A tryptophan near the N-terminus marked the site on TdcF protein from Oscillibacter that this antibody Fv was modelled against. It lay in a short strand, followed by a proline-rich loop, with an acidic stretch of helix nearby. Every structure and binding effect described here was computed, with none measured.

Target sequence: MKSAWSTPSAPRPSSWIAQVSKSDALGAAWVSGLISQEAGGEVITGTSVAEQTRLILENLKNIVEDMGLTMEHIIKTNIFMRDLKDFNEMDAVYRRYFNSENPPARQCVEAGVWGGLDVEISAVVVLR

Starting design: VH: EVQLVQSGAEVKKPGDSLKISCKGSGYDFTRYLIGWVRQKPGKGLEWMGIIDPRRSIKRYSPSSLGQVSISVDKSISTAYLQWSSLKASDTAMYYCARINAIIDYSDPDYEKIYWGQGTLVTVSS VL: QSVLTQPPSVSAAPGQKVTISCSGSNSIIGNTLISWYQQLPETAPKLLIYENNKRPSGIPDRFSGSKSGTSATLGITGLQTGDEADYYCGTDPGYGYPAVFGTGTKVTVL

A model of the two together, with the target as the first chain:
Amino acid sequence: MKSAWSTPSAPRPSSWIAQVSKSDALGAAWVSGLISQEAGGEVITGTSVAEQTRLILENLKNIVEDMGLTMEHIIKTNIFMRDLKDFNEMDAVYRRYFNSENPPARQCVEAGVWGGLDVEISAVVVLR
Amino acid sequence: EVQLVQSGAEVKKPGDSLKISCKGSGYDFTRYLIGWVRQKPGKGLEWMGIIDPRRSIKRYSPSSLGQVSISVDKSISTAYLQWSSLKASDTAMYYCARINAIIDYSDPDYEKIYWGQGTLVTVSS
Amino acid sequence: QSVLTQPPSVSAAPGQKVTISCSGSNSIIGNTLISWYQQLPETAPKLLIYENNKRPSGIPDRFSGSKSGTSATLGITGLQTGDEADYYCGTDPGYGYPAVFGTGTKVTVL
């Protein structure tokens, strides 16, 4: 059985999209793609790739912590960047949030990002 | 059982400071938001603001911003609403509320909001 | 100031049905979940309906909620003298900050 879950400590998508979709049977949850957005819904434009990545990962951290978990429970990240020339800038911030000894699997590709932004990140989390 | 117990009624003069309290019990204080709601005499309900006790993040309504301060003391599971200088227009009933801002469709019995009993504040010369 | 509009009052005889409307802009009501509250004289508000149409434990099924577009409705069937109170709609407190209450509706039992 799957169920939707959300916290106000991170941006909530429209009613057609769950912030988080949980499966107790799989013992995992899927976090929808996050962009540079405040928890109250304001999209933050005109900032660097580093700042967009920081805000995204702070929002992701708030989501996992409100689930009673930590960033160590993330097993997969999917990263979408408007321009891969900025990869090192994104990666430098990303490394601050994960442990190099047991990191999540990662996919990073070039793609259009909603709102004319440069970075979007989704994640998969184990529930224990 | 979840309880929110507010401090007693207050009678004050304009210019006085005041701090009223809301003590939560029967739950993990840090896992829920605390909101403050005011109701002026004969008027409707109005949100004043909320605080996240774990992150100490606060948000105020436009009418409350700069007029009142919201805070918590996690060690005693207590939220506060505080004025540095009361006005007669601050006369109102003040409610605290524990807000479950998490939406969890797997938990059909989750409780969305609990209310305190209210604190009447009267400000008159 | 609230952006959710309710009729100021409604009345009906015991046993009858009343409905209370709550309307607002699409940015407030169209994309949010709606709660309904009962406030008896000189008491704290009481949650009647959350997430548009769900009842908390202990709320009888003669209270019902619905939402369509930019309008929400509270229905009370089998009206009782104890239902005489003020009723507020509001954005669901788990859906954003700051939350908003409607203008309020006084229900009078004739």

Numbering runs sequentially along each chain, and residues without a heavy-chain or light-chain label belong to the target. Initially, heavy-chain CDR-H3 ran along Ala4 to Pro8, heavy-chain arginines faced Glu65 and Asp66, and light-chain CDR-L3 met Pro8 and Arg12. Each mutant was compared with the parent sequence, the best design up to that point.

Heavy-chain I103L, in CDR-H3, weakened predicted binding. The isoleucine had formed a backbone-to-backbone hydrogen bond with Ser6, whereas the mutant could not be placed reliably on the target. Leucine offers the same backbone groups, so the β-branched isoleucine may have been better at keeping the loop extended.

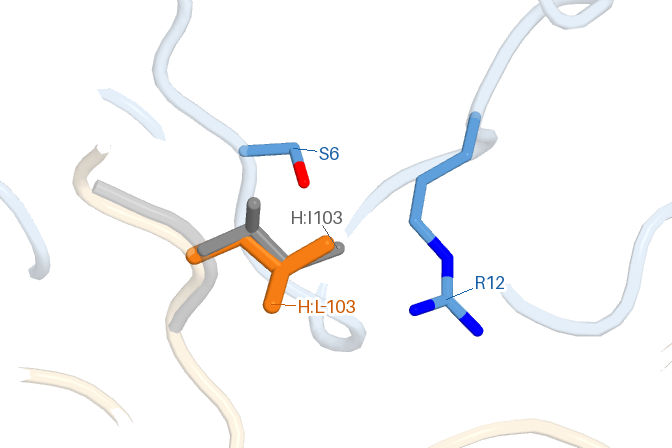
Heavy-chain I103L beside Ser6 and Arg12, with the old side chain gray, the new one orange and target residues blue. In every panel, a dashed line is a polar contact in that particular model; the text goes by what most predictions agree on, which may be fewer bonds.

With heavy-chain D104F, the Fv was far less likely to bind, by the model. This CDR-H3 aspartate had rested against Trp5, and the mutant's position was uncertain. Although aromatic rings can pair well with tryptophan, this spot may have required a short, acidic side chain.

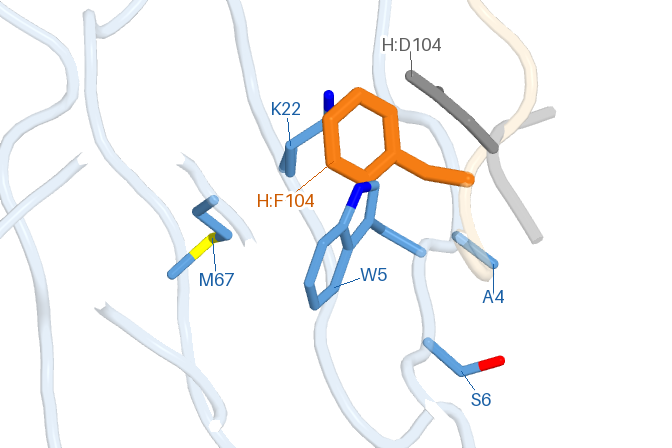
Heavy-chain D104F, laid onto the parent's pose, with Ala4, Trp5, Ser6, Lys22 and Met67.

Heavy-chain A101I and S106L together made predicted binding much weaker. In CDR-H3, the alanine had lain against Pro8 and hydrogen-bonded to Arg12 through its backbone, while the serine only grazed Ser3 and Lys22. No dependable complex emerged. Crowding at Pro8 was plausible, but either enlargement could have been responsible.

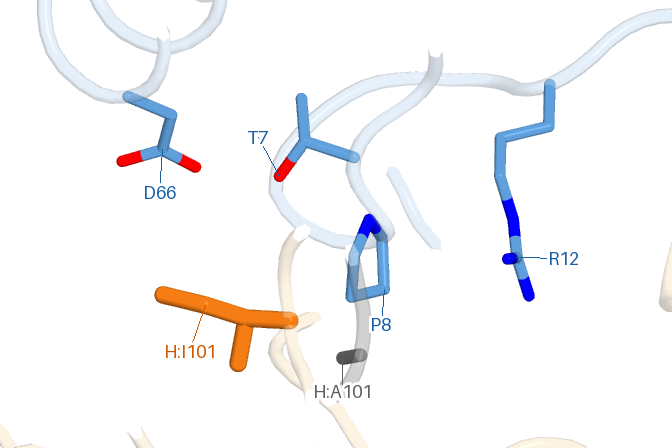
Heavy-chain A101I with Thr7, Pro8, Arg12 and Asp66.

The mutant carrying heavy-chain D104E and light-chain Y95F was less likely to bind, by the model. The aspartate had contacted Trp5, and the CDR-L3 tyrosine had brushed Arg12. One substitution lengthened an acid and the other removed a hydroxyl, yet even these conservative changes left the binding geometry unresolved, and their effects could not be separated.

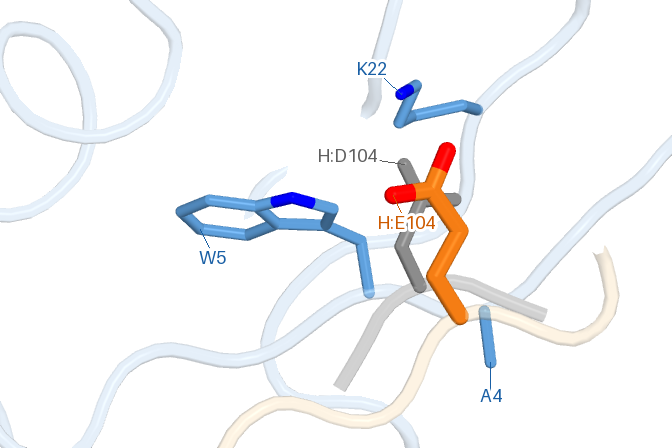
Heavy-chain D104E with Ala4, Trp5 and Lys22.

Predicted binding fell with heavy-chain R59V and light-chain Y95L. The CDR-H2 arginine had only skimmed Ala39 and Gly40, as the tyrosine had Arg12. Such marginal contacts did not explain why the model could no longer settle on a placement.

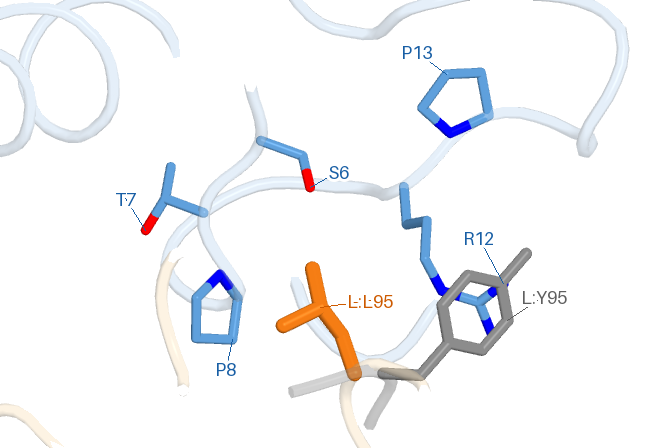
Light-chain Y95L with Ser6, Thr7, Pro8, Arg12 and Pro13.

Heavy-chain L33I, in CDR-H1, left the Fv less likely to bind, by the model. The leucine had been at the fringe of Pro8, and the mutant's orientation was in doubt. Moving the branch closer to the backbone may have disturbed packing beside the proline.

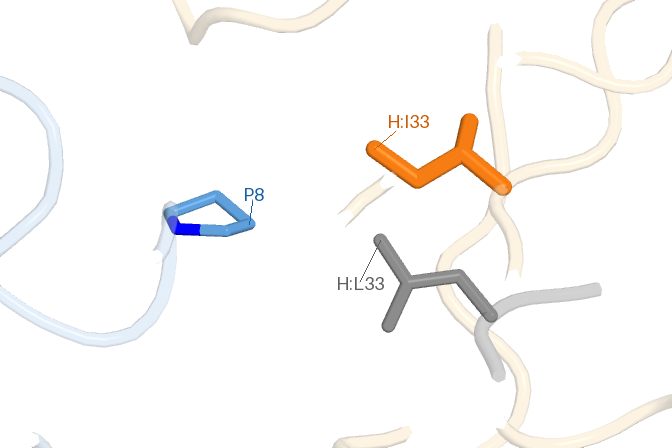
Heavy-chain L33I next to Pro8.

Combining heavy-chain Y105K and Y110R, both in CDR-H3, strengthened predicted binding. The lysine kept the tyrosine's packing and backbone pairing with Ala4, so that contact needed no ring. Neither the old nor the new residue at heavy-chain position 110 touched the target consistently. The Fv shifted, and light-chain Asn31 gained a backbone hydrogen bond to Ser15. Neither substitution could be credited alone, and both were carried into the parent sequence.

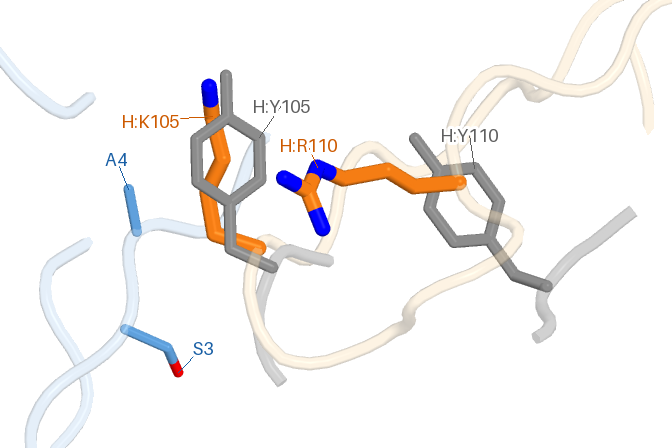
Heavy-chain Y105K and Y110R with Ser3 and Ala4.

Heavy-chain R54D, in CDR-H2, made predicted binding much weaker. The arginine had formed a salt bridge with Asp66, and the mutant had no trustworthy placement. Reversing the charge probably turned attraction to the acidic helix into repulsion.

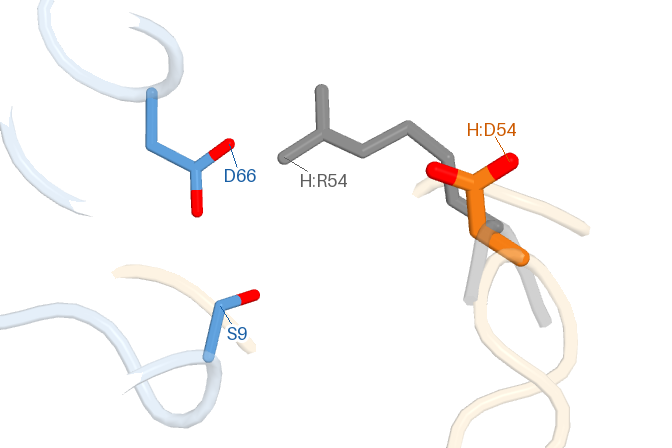
Heavy-chain R54D with Ser9 and Asp66.

By the model, heavy-chain I102Y with light-chain G96Q was far less likely to bind. The CDR-H3 isoleucine had nestled against Trp5, Thr7 and Asp66, while the CDR-L3 glycine made only glancing contact with Arg12. The resulting complex was poorly defined. Tyrosine may have overfilled the space, or losing glycine may have strained the light-chain loop.

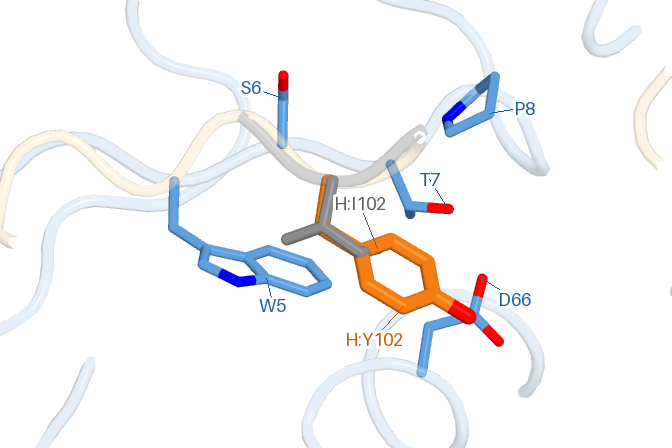
Heavy-chain I102Y with Trp5, Ser6, Thr7, Pro8 and Asp66.

Predicted binding dropped sharply with heavy-chain I102V and D104G. Both original side chains had lain against Trp5, and in this parent sequence the aspartate also formed a salt bridge with Lys22. The model could not position the mutant with confidence. Trimming both presumably reduced cover for the tryptophan while removing the charge pair and loosening the loop.

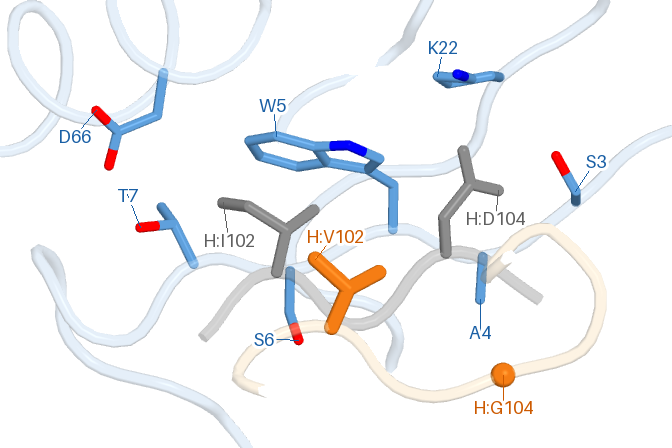
Heavy-chain I102V and D104G, laid onto the parent's pose, with Ser3, Ala4, Trp5, Ser6, Thr7, Lys22 and Asp66.

Heavy-chain I103L, now made in the updated parent sequence, gave weaker predicted binding. Leucine retained the backbone pairing with Ser6, but backbone hydrogen bonds from heavy-chain Ala101 to Arg12 and light-chain Asn31 to Ser15 disappeared. This suggested that isoleucine helped to position other parts of the interface.

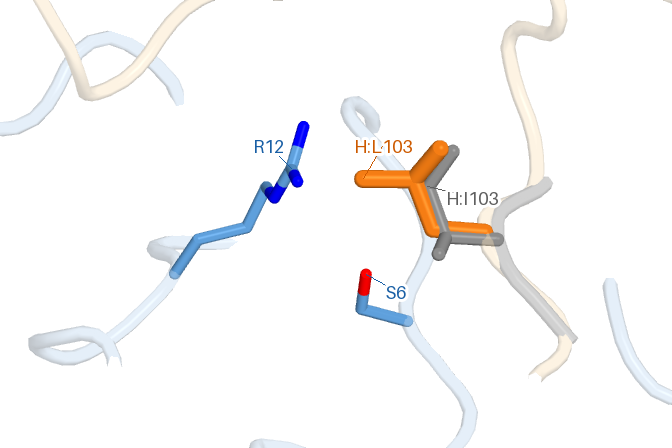
Heavy-chain I103L with Ser6 and Arg12.

Heavy-chain I102A plus light-chain G94A was less likely to bind, by the model. The heavy-chain alanine still met Trp5 and Thr7 but no longer reached Asp66. The light-chain alanine, in CDR-L3, lost the glycine's backbone hydrogen bond to Arg12 and just brushed Pro8. As the Fv moved, heavy-chain Ala101 lost its hold on Pro8 and Arg12, and heavy-chain Arg55 stopped packing against Ser9. That arginine gained bonds to Asn62 and Glu65, and light-chain Tyr95 gained one to Arg12, but these apparently did not compensate.

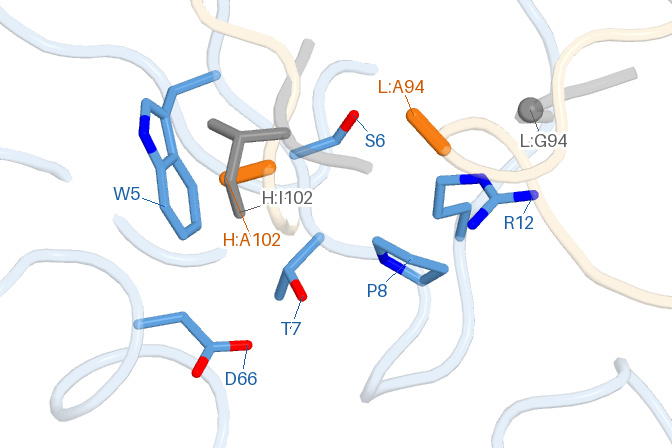
Heavy-chain I102A and light-chain G94A with Trp5, Ser6, Thr7, Pro8, Arg12 and Asp66.

Predicted binding was far weaker after heavy-chain R55Y. This CDR-H2 arginine had lain against Ser9, hydrogen-bonded to it and formed a salt bridge with Asp66. No convincing arrangement was found for the mutant, probably because a neutral ring could not replace a flexible cation spanning loop and helix.

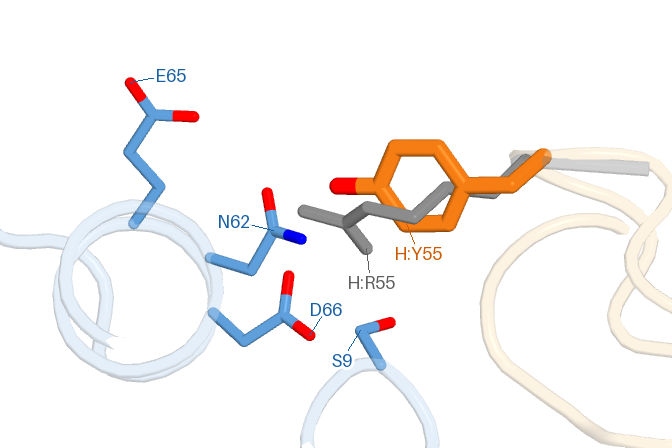
Heavy-chain R55Y, laid onto the parent's pose, with Ser9, Asn62, Glu65 and Asp66.

Light-chain N52D made the Fv more likely to bind, by the model, and joined the parent sequence. This CDR-L2 position had no persistent contact with the target before or after gaining its negative charge, so the contacts offered no explanation.

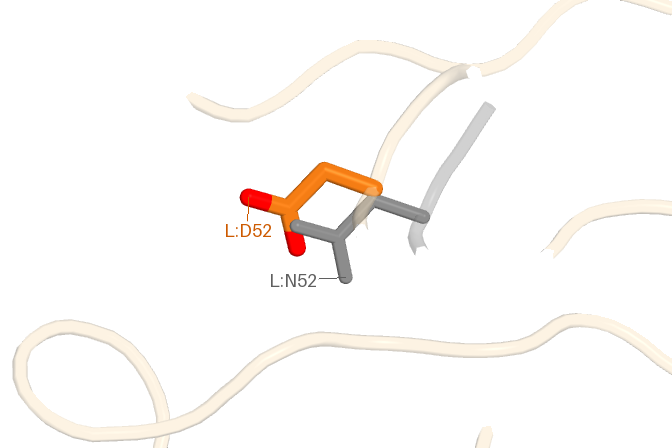
Light-chain N52D, with no target residue close enough to be drawn.

Heavy-chain R54F and I102Y greatly weakened predicted binding. In this parent sequence, the arginine had bonded to Ser9 and Asp66, and the isoleucine had sat against Trp5 and Thr7. The mutant's placement was unreliable. Loss of the cation fitted the earlier heavy-chain R54D result, although the bulky tyrosine could also have contributed.

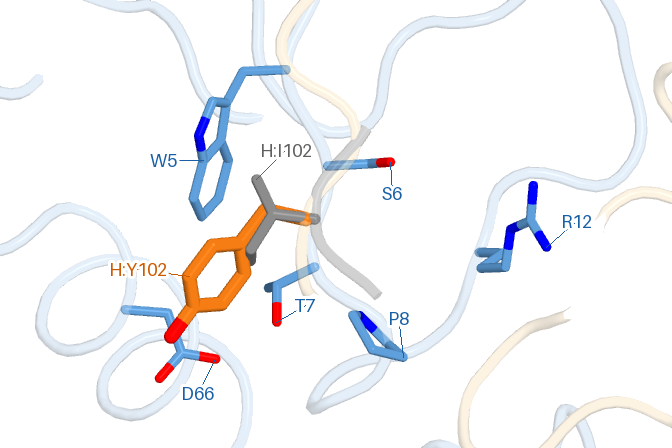
Heavy-chain I102Y with Trp5, Ser6, Thr7, Pro8, Arg12 and Asp66.

With heavy-chain I102L and light-chain G30Q, the Fv was much less likely to bind, by the model. The isoleucine had contacted Trp5 and Thr7, and the CDR-L1 glycine had hydrogen-bonded to Trp16 through its backbone. The model gave no clear picture of the new complex. Leucine's different shape, the loss of glycine's flexibility, or both may have mattered.

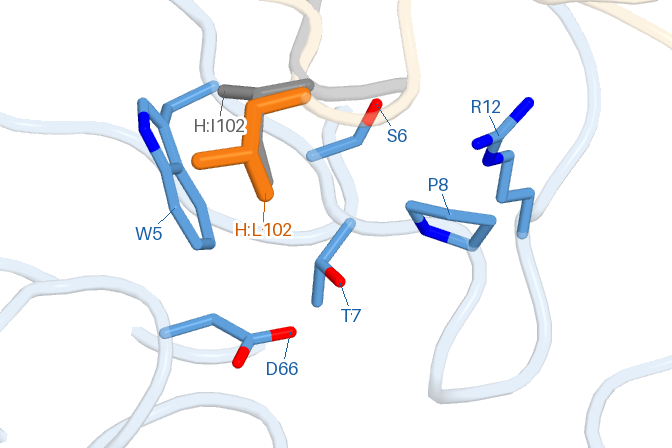
Heavy-chain I102L with Trp5, Ser6, Thr7, Pro8, Arg12 and Asp66.

Heavy-chain D52Y, in CDR-H2, produced stronger predicted binding and was kept. The aspartate had hardly reached Pro8 and Ser9, whereas the tyrosine packed against Pro8, and heavy-chain Ile57 came to rest on Ser9. Aromatic rings pair well with proline, which probably accounted for the gain; removing an acid near Asp66 may also have helped.

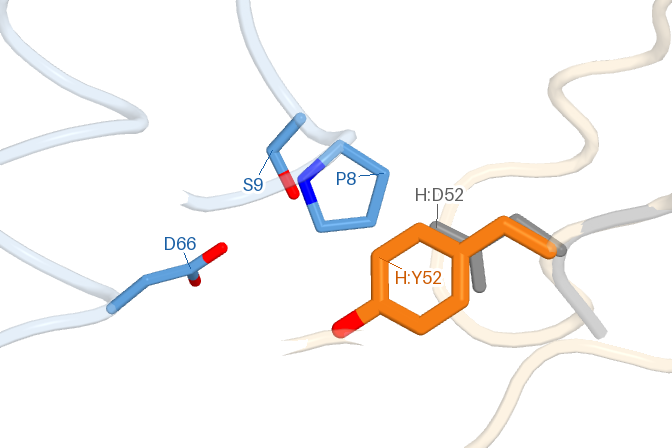
Heavy-chain D52Y with Pro8, Ser9 and Asp66.

The best design overall carried heavy-chain D52Y, Y105K and Y110R with light-chain N52D. Its interface was modelled with confidence, and its predicted binding was far stronger than that of the starting design.

Final design: VH: EVQLVQSGAEVKKPGDSLKISCKGSGYDFTRYLIGWVRQKPGKGLEWMGIIYPRRSIKRYSPSSLGQVSISVDKSISTAYLQWSSLKASDTAMYYCARINAIIDKSDPDREKIYWGQGTLVTVSS VL: QSVLTQPPSVSAAPGQKVTISCSGSNSIIGNTLISWYQQLPETAPKLLIYEDNKRPSGIPDRFSGSKSGTSATLGITGLQTGDEADYYCGTDPGYGYPAVFGTGTKVTVL

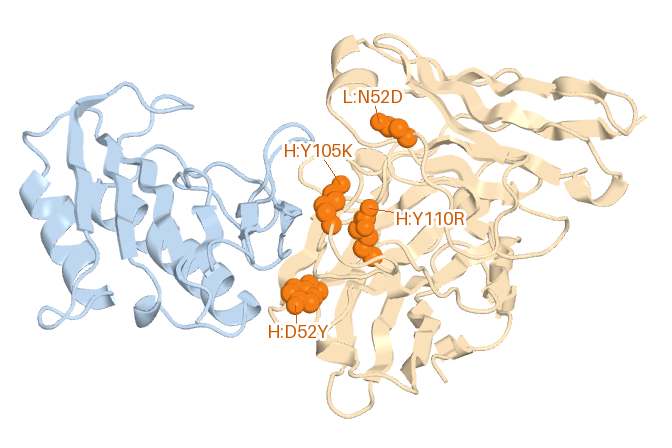
The final complex, with the target pale blue, the binder pale orange and side chains that differ from the start as orange spheres.

The predictions favored a binder whose CDR-H3 followed the target's N-terminal strand, with heavy-chain Ile103 and Lys105 pairing backbone to backbone with Ser6 and Ala4. Heavy-chain Ile102 covered Trp5 and Thr7, while heavy-chain Asp104 met Trp5 and paired with Lys22. Pro8 suited an aromatic ring at heavy-chain position 52, alongside heavy-chain Leu33 and the small heavy-chain Ala101. The acidic helix called for arginines at heavy-chain positions 54 and 55. Farther along the target loop, light-chain Gly94 held Arg12, and light-chain Gly30, Asn31 and Leu33 engaged Ser15 and Trp16.

The predictions disfavored removing either arginine, putting a ring at heavy-chain position 104, and exchanging leucine and isoleucine at heavy-chain positions 33 or 103. Every mutant that replaced heavy-chain Ile102 or a light-chain glycine also fared worse, although each carried a second substitution, so the case for keeping those residues was less direct.